The target was prefoldin subunit beta, from Archaea.

Target sequence: MSDGMSDPRERIQMLAGQLQNAMQQLQTIDTQIREIQATIDALEVQDESRPVYRQIGPLLLEVEDRTILKDELESSLQTLSEHMERVQKSEAEIRELYEQSIKTLESQ

Starting nanobody, numbered sequentially along its chain: EVQLVESGGGLVQPGGSLTLSCAASGFTSSILRMAWYRQAPGKKRELVAGVTGDGSPAYMDSVKGRFTISRDNAKNSVYLQMNSLRAEDTAVYYCAARSLGKRSRTYWGQGTLVTVSS

In silico complex, binder last:
């Protein structure tokens, strides 16, 4: 009863916080995925004879091999998709626990 | 079953206009991006225009100002308004859609022929 693990109200508040964090993560990941896809499209439509530049801090640097850059972007997109799926699964598990904890409290 | 169904291709004179449509069905996940590609005889398939779910478009240089891509998320449909058509626009146009899931995947339609001829 003194340990936060045994207090139903404390457990519900902890799960609600975790659920909010997961939802924010999903929103952030979704934005990153859309930005990367838009970048891939922009790279793909660029005429092969025209240079492509990337910004690193205050510097604008020419990309030497845009095929390598495209492959890096595709790899990042795949990694983020896998991460999004993991966070989605975690969010679903947290939501189920949260809803069960609400049901348990209501039976008291 | 995932399906992409294109329509709107045809024969048109130089300077004319066409609207291509593509309806996507059977997706269980949200569609990240829809796009139009084209392939002229003897050439590589190339991205003409793409649009993500928030409506941000990208265009190849030769079609900027002439083509407009748009997307209706409620209908899972993408459109390509083609104005001021030129002979060089003659190609088979393919609809493509990329979905998120365990692995991201791009799905393709069968293509619709656009012929620009005087």

All structures and outcomes described here were computed predictions, and none was measured in an experiment.

## Design 1: Leu100 to Val

Substituting Leu100 to Val in the binder's CDR3 loop ranked worse than the starting nanobody, which remained the template, the best design so far. Leu100 had only grazed target Ile33, Ser81 and Met84, and the variant could not be placed reliably on the target. Valine is shorter and branches closer to the backbone, so it may have lost reach or altered the loop's shape.

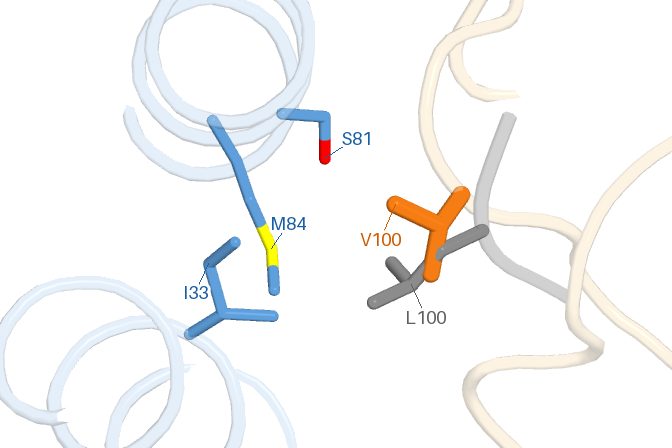
Leu100 to Val, with the old side chain in gray, the new one in orange, and target Ile33, Ser81 and Met84 in blue. Each close-up shows one of several predicted models, with close polar atoms joined by dashes; some don't hold up in repeat predictions, and the text doesn't count them.

## Design 2: Lys102 to Asn

Lys102 to Asn, also in CDR3, was a predicted loss. The lysine had made glancing contact with target Gln78, Glu82 and Glu85, while the variant's binding position was uncertain. A positive charge can attract nearby glutamates without a fixed salt bridge, and neutral asparagine may have given up that benefit.

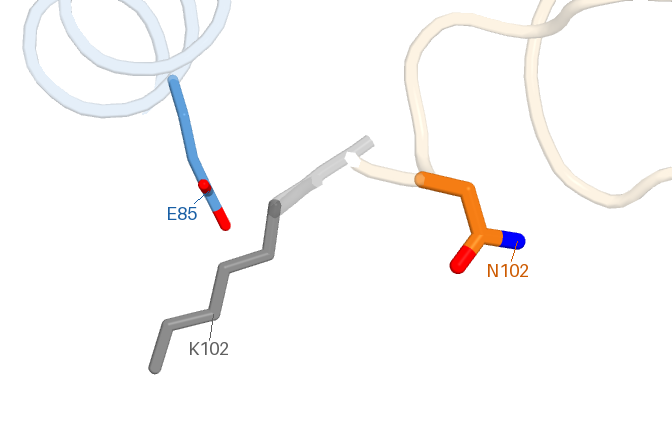
Lys102 to Asn near target Glu85, with the variant overlaid on the template's pose.

## Design 3: Gly101 to Ser

The CDR3 substitution Gly101 to Ser was predicted to destabilize the complex. Gly101 had lain just within reach of target Ser81 and Glu85, and no dependable arrangement emerged with serine. Glycine permits backbone angles that other residues find costly, so even a small side chain may have strained the loop.

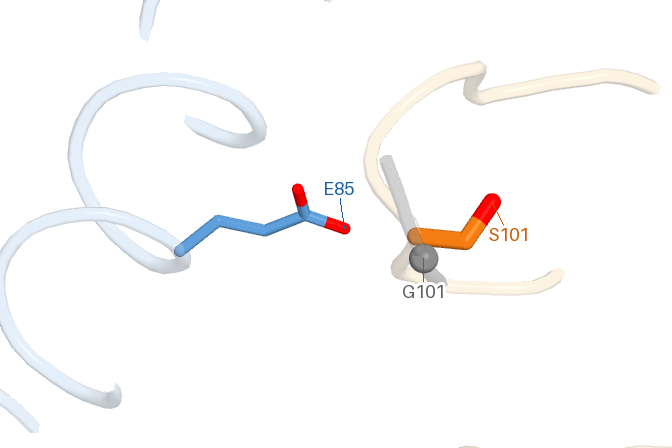
Gly101 to Ser beside target Glu85.

## Design 4: Arg33 to Ile

With Arg33 to Ile in CDR1, the design ranked worse. The arginine had rested against target Gln37 and formed salt bridges with target Asp41 and Glu44. The variant's contacts could not be assigned with confidence, but isoleucine cannot pair with a carboxylate, which probably explained the loss.

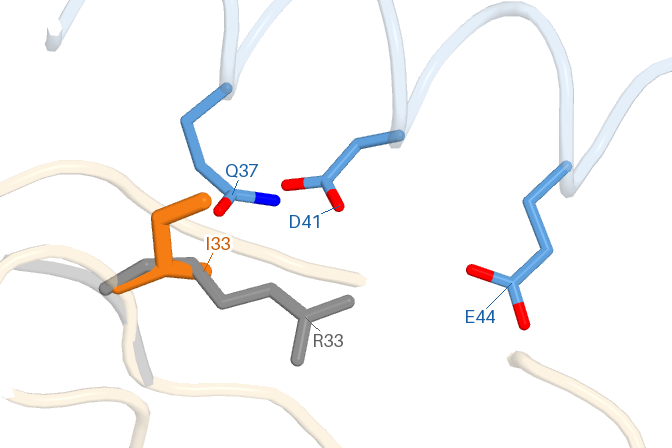
Arg33 to Ile superimposed on the template's pose, with target Gln37, Asp41 and Glu44.

## Design 5: Gly101 to Asp

Changing Gly101 to Asp in CDR3 gave a predicted loss. In place of glycine's faint contact with target Ser81 and Glu85, there was no trustworthy structure to inspect. As with serine, reduced backbone freedom was a plausible cause, perhaps compounded here by a negative charge near the target's glutamate.

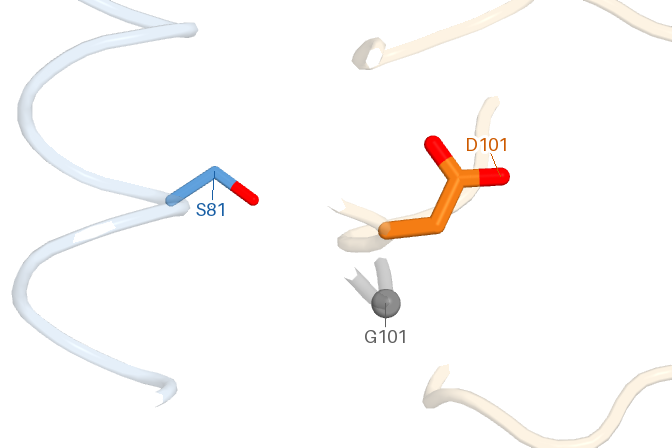
Gly101 to Asp beside target Ser81.

## Design 6: Arg98 to His

Arg98 to His, near the start of CDR3, ranked worse than the template. Arginine had hydrogen bonded to target Gln37, formed a salt bridge with target Glu74 and leaned against target Leu77. The variant had no well-defined placement. Histidine is shorter and mostly uncharged at neutral pH, so it probably could not maintain these interactions.

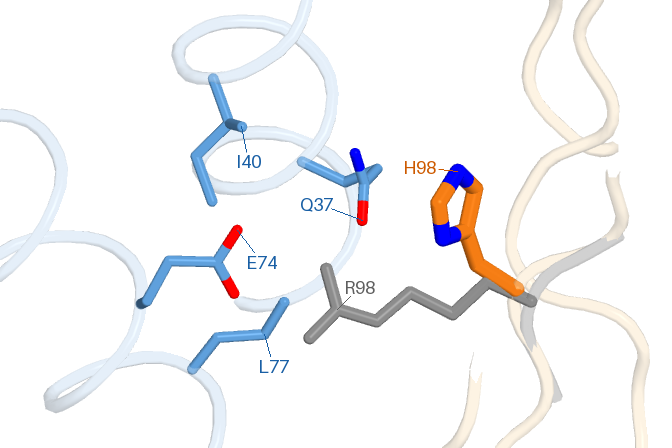
Arg98 to His overlaid on the template's pose, among target Gln37, Ile40, Glu74 and Leu77.

## Design 7: Gly53 to Asp

Changing Gly53 to Asp in CDR2 gave a predicted gain. Glycine had made no consistent contact with the target, whereas aspartate formed a salt bridge with target Arg34. The gain likely came from giving an unused position a charge complementary to its neighbor. The same chemical change had ranked worse at binder position 101, a reminder that a substitution's value depends on its surroundings. This design became the template.

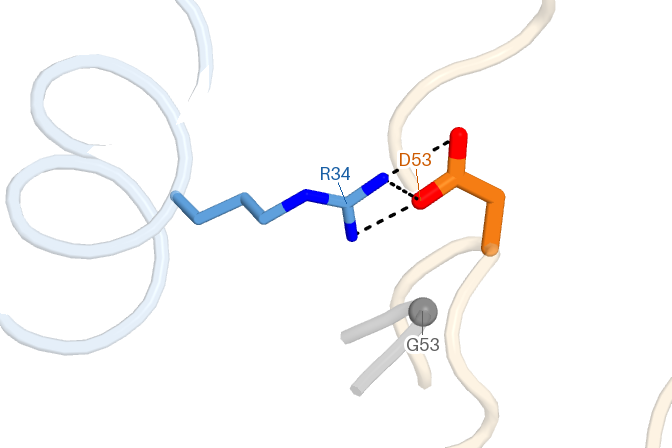
Gly53 to Asp beside target Arg34.

## Design 8: Arg33 to Phe

On the template carrying Asp53, the CDR1 substitution Arg33 to Phe ranked far worse. No reliable complex was obtained. A phenyl ring might in principle replace arginine's contact with target Gln37, but it has no charge to offer target Asp41 and Glu44, suggesting that bulk alone was insufficient.

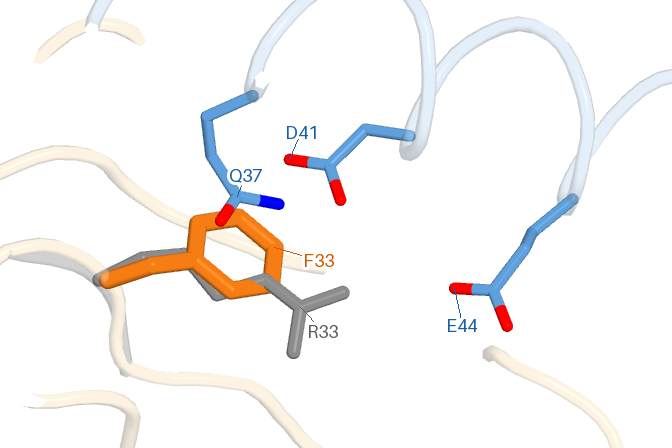
Arg33 to Phe placed on the template's pose, with target Gln37, Asp41 and Glu44.

## Design 9: Arg98 to Asn

Arg98 to Asn in CDR3 was predicted to destabilize the complex strongly. The variant's position on the target was unresolved. Asparagine can donate hydrogen bonds, but it lacks the charge that had paired with target Glu74, and it was probably too short to reach target Gln37 and Leu77 as arginine had.

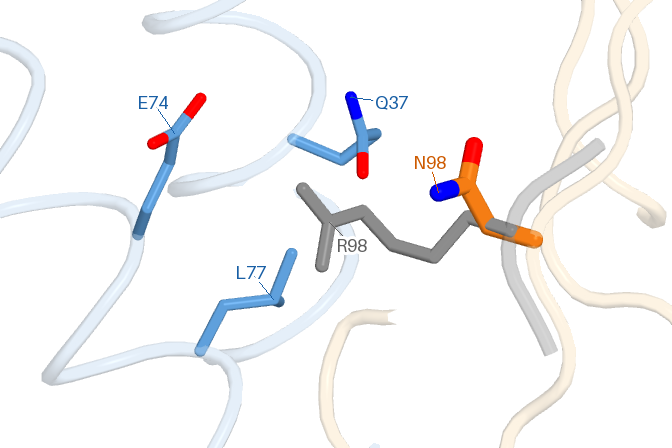
Arg98 to Asn with target Gln37, Glu74 and Leu77.

## Design 10: Ser104 to Val

Ser104 to Val in CDR3 was predicted to stabilize the complex strongly. Serine had engaged target Gln78 through a backbone hydrogen bond. Valine kept that bond and also nestled against target Leu77 and Gln78, while binder Leu100 gained contact with target Met84.

Because the hydrogen bond did not need serine's hydroxyl, the side chain was apparently free to do something else. Covering an exposed leucine with a small hydrophobic group was a likely source of the gain. Val104 joined Asp53 in the template.

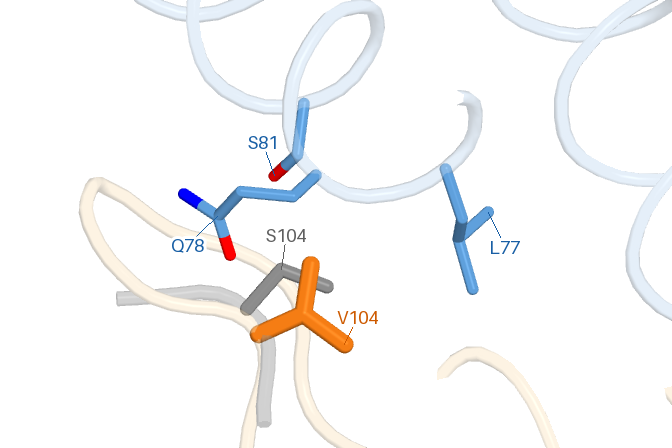
Ser104 to Val with target Leu77, Gln78 and Ser81.

## Design 11: Arg98 to Tyr

Substituting Arg98 to Tyr in CDR3 produced a large predicted loss against the updated template. Arginine had still engaged target Gln37, Glu74 and Leu77, whereas the variant found no convincing binding mode. Tyrosine offers length and a hydroxyl but no positive charge, a deficiency shared with asparagine and largely with histidine, and possibly the common cause.

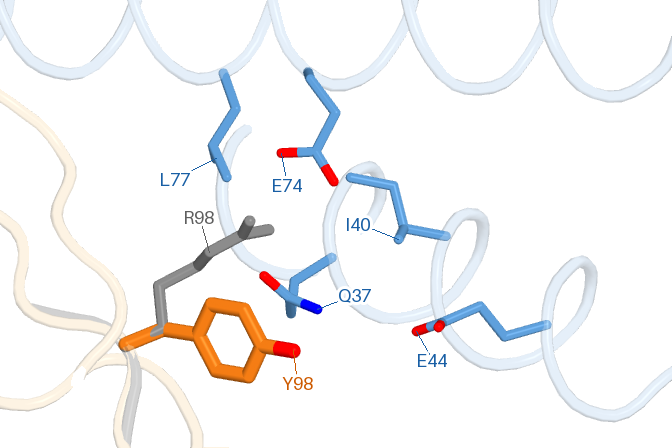
Arg98 to Tyr overlaid on the template's pose, amid target Gln37, Ile40, Glu44, Glu74 and Leu77.

## Design 12: Arg33 to Leu

The design with Arg33 to Leu in CDR1 ranked far worse. Its modelled placement was too uncertain to interpret. Leucine, isoleucine and phenylalanine differ in shape, yet all had ranked below arginine, which pointed to the missing salt bridges with target Asp41 and Glu44.

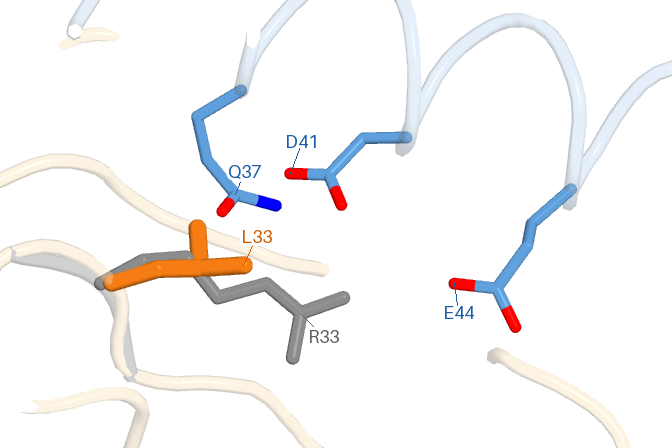
Arg33 to Leu superimposed on the template's pose, near target Gln37, Asp41 and Glu44.

## Design 13: Leu32 to Phe

With Leu32 to Phe in CDR1, the design ranked better. Leucine had contacted target Ile33, Gln37 and Leu77, and phenylalanine kept the first two while exchanging Leu77 for target Arg34. Elsewhere, binder Asp54 gained a salt bridge to that arginine, and binder Ala58 came against target Asp41. Contacts from binder Thr52 to target Gln37 and from binder Leu100 to target Met84 were lost.

The broad ring may have fitted this stretch of helix better, although the accompanying shifts made it hard to credit any single contact. Phe32 was carried forward with Asp53 and Val104.

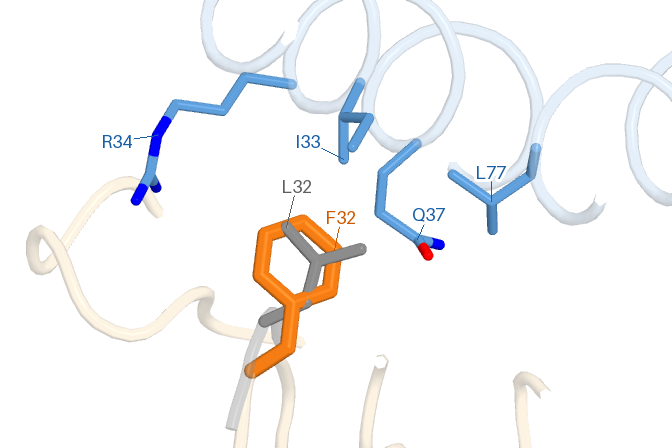
Leu32 to Phe with target Ile33, Arg34, Gln37 and Leu77.

## Design 14: Thr52 to Leu

Thr52 to Leu in CDR2 left the ranking essentially unchanged. Threonine had only brushed target Arg34 and Gln37. Leucine made fuller contact with that arginine, but the salt bridge from binder Asp61 to target Arg50 disappeared. The two changes may have cancelled, and the template kept Thr52.

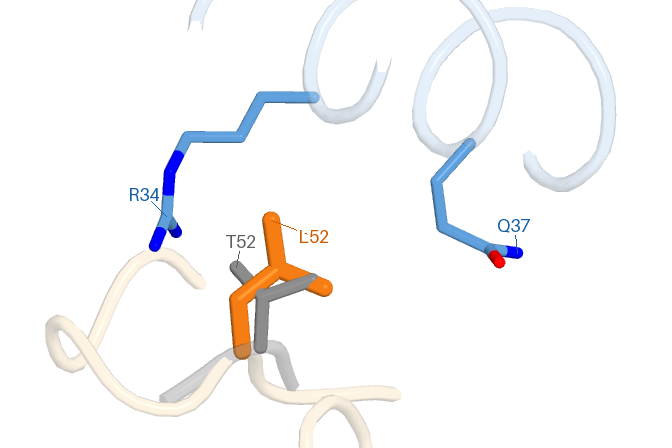
Thr52 to Leu beside target Arg34 and Gln37.

## Design 15: Arg105 to Thr

The CDR3 substitution Arg105 to Thr was predicted to be about neutral and was not retained. Neither side chain made a lasting contact with the target. Unlike binder Arg33 and Arg98, this arginine had no acidic partner across the interface, suggesting that the placement of a charge mattered more than the binder's net charge.

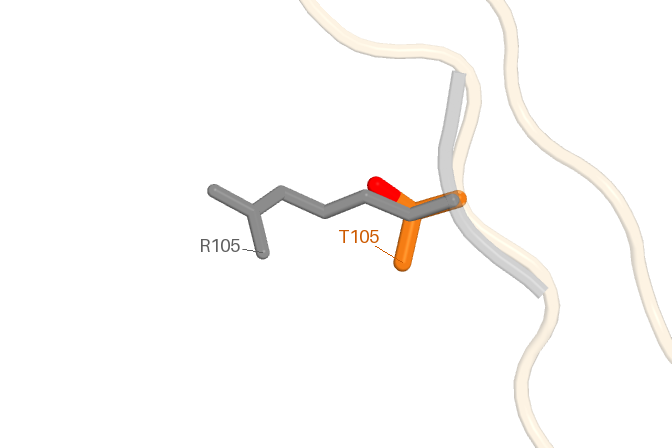
Arg105 to Thr, with no target residue near enough to be drawn.

## Design 16: Thr52 to Tyr

Changing Thr52 to Tyr in CDR2 brought a large predicted loss. Where threonine had skimmed the surface, tyrosine lay against target Gln37 and hydrogen bonded to target Asp41. However, binder Ala58, Met60 and Asp61 lost their respective contacts with target Asp41, Val45 and Arg50. The large ring may have levered that part of the binder away, so that better local contacts came at a greater cost elsewhere.

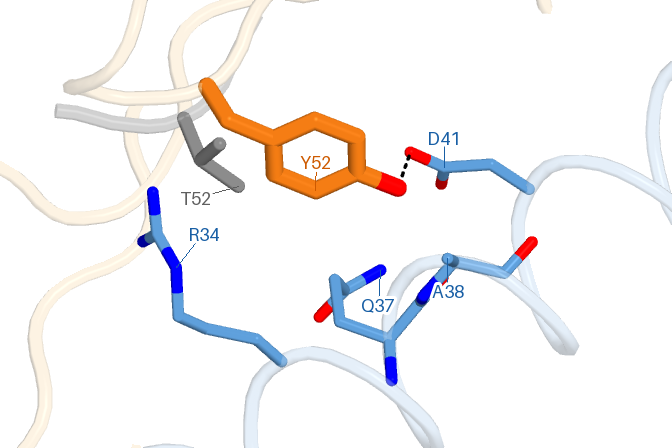
Thr52 to Tyr with target Arg34, Gln37, Ala38 and Asp41.

## Design 17: Arg98 to Lys

Arg98 to Lys in CDR3 ranked about level with the template, which kept its arginine. Lysine reproduced the hydrogen bond to target Gln37, the salt bridge with target Glu74 and the contact with target Leu77. Set beside histidine, asparagine and tyrosine, this suggested that the position needed a positive charge on a long, flexible side chain.

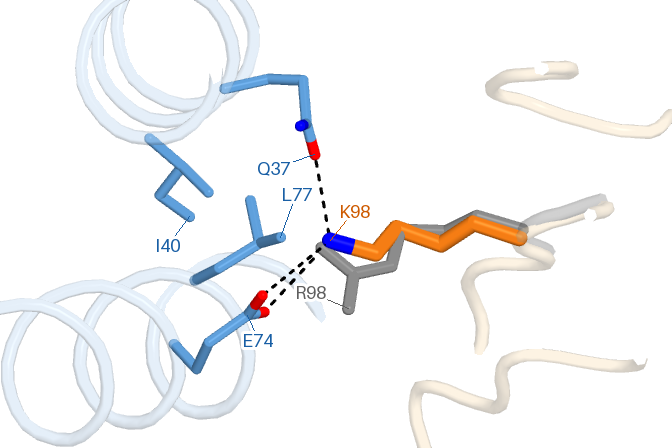
Arg98 to Lys among target Gln37, Ile40, Glu74 and Leu77.

## Design 18: Gly101 to Lys

Gly101 to Lys in CDR3 was predicted to destabilize the complex. In this template, glycine had made a backbone hydrogen bond to target Ser81, whereas lysine bonded to target Gln88 instead. Binder Leu100 gained contact with target Leu77 and a backbone hydrogen bond to target Ser81, and binder Lys102 gained one to target Glu85. The salt bridge from binder Asp61 to target Arg50 was lost.

These mixed changes did not clearly explain the result. Since neutral, negative and positive replacements had all ranked worse, the loop probably depended on glycine's small size or flexibility.

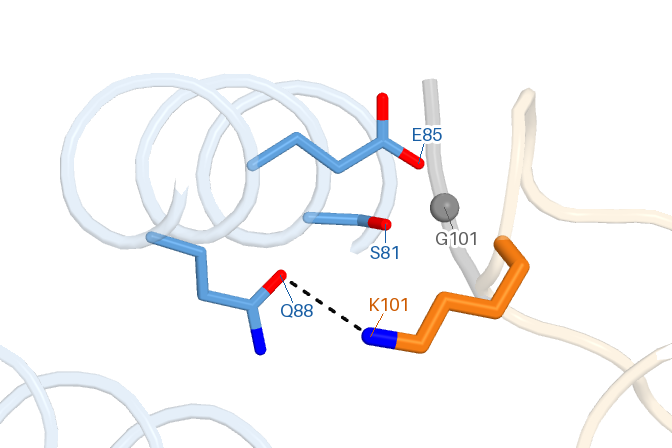
Gly101 to Lys with target Ser81, Glu85 and Gln88.

## The final design

Design 13 was the best overall, combining Leu32 to Phe, Gly53 to Asp and Ser104 to Val. It ranked far better than the starting nanobody, and its interface was predicted with confidence.

Final sequence: EVQLVESGGGLVQPGGSLTLSCAASGFTSSIFRMAWYRQAPGKKRELVAGVTDDGSPAYMDSVKGRFTISRDNAKNSVYLQMNSLRAEDTAVYYCAARSLGKRVRTYWGQGTLVTVSS

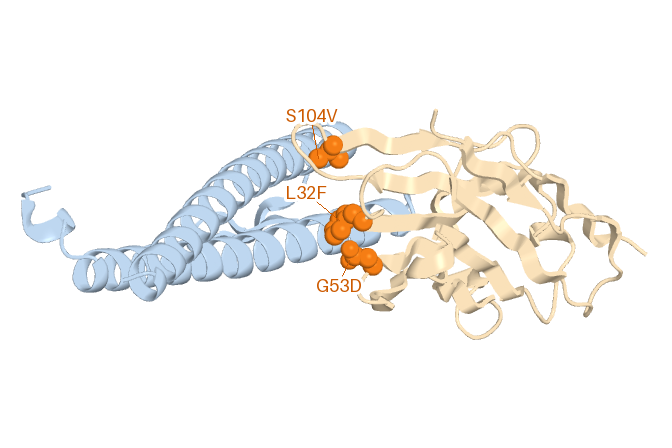
The whole final complex, with the target in pale blue, the binder in pale orange, and the substituted side chains Phe32, Asp53 and Val104 as orange spheres.

## What the predictions favored

On this largely helical site, the predictions favored charges matched to specific partners. The binder's Arg33 paired with target Asp41 and Glu44, and a long positive side chain at position 98, either Arg or Lys, paired with target Glu74. Negative charge suited CDR2, where Asp53 and Asp54 met target Arg34.

Beside these pairs, the predictions favored an aromatic ring at binder position 32, against target Ile33, Arg34 and Gln37, and a small hydrophobic side chain at position 104, against target Leu77 and Gln78. The binder's framework also took part, although it was never varied. Its Tyr37, Leu47 and Met60 together covered target Asp41, Glu44 and Val45, while its Lys44 and Asp61 formed salt bridges with target Glu48 and Arg50, respectively.

The changes to avoid, by these predictions, were removing the positive charge at binder position 33, 98 or 102, shortening Leu100 to Val, adding a side chain at Gly101, and placing a bulky tyrosine at position 52. The favored substitutions added contacts while leaving the existing salt bridges intact.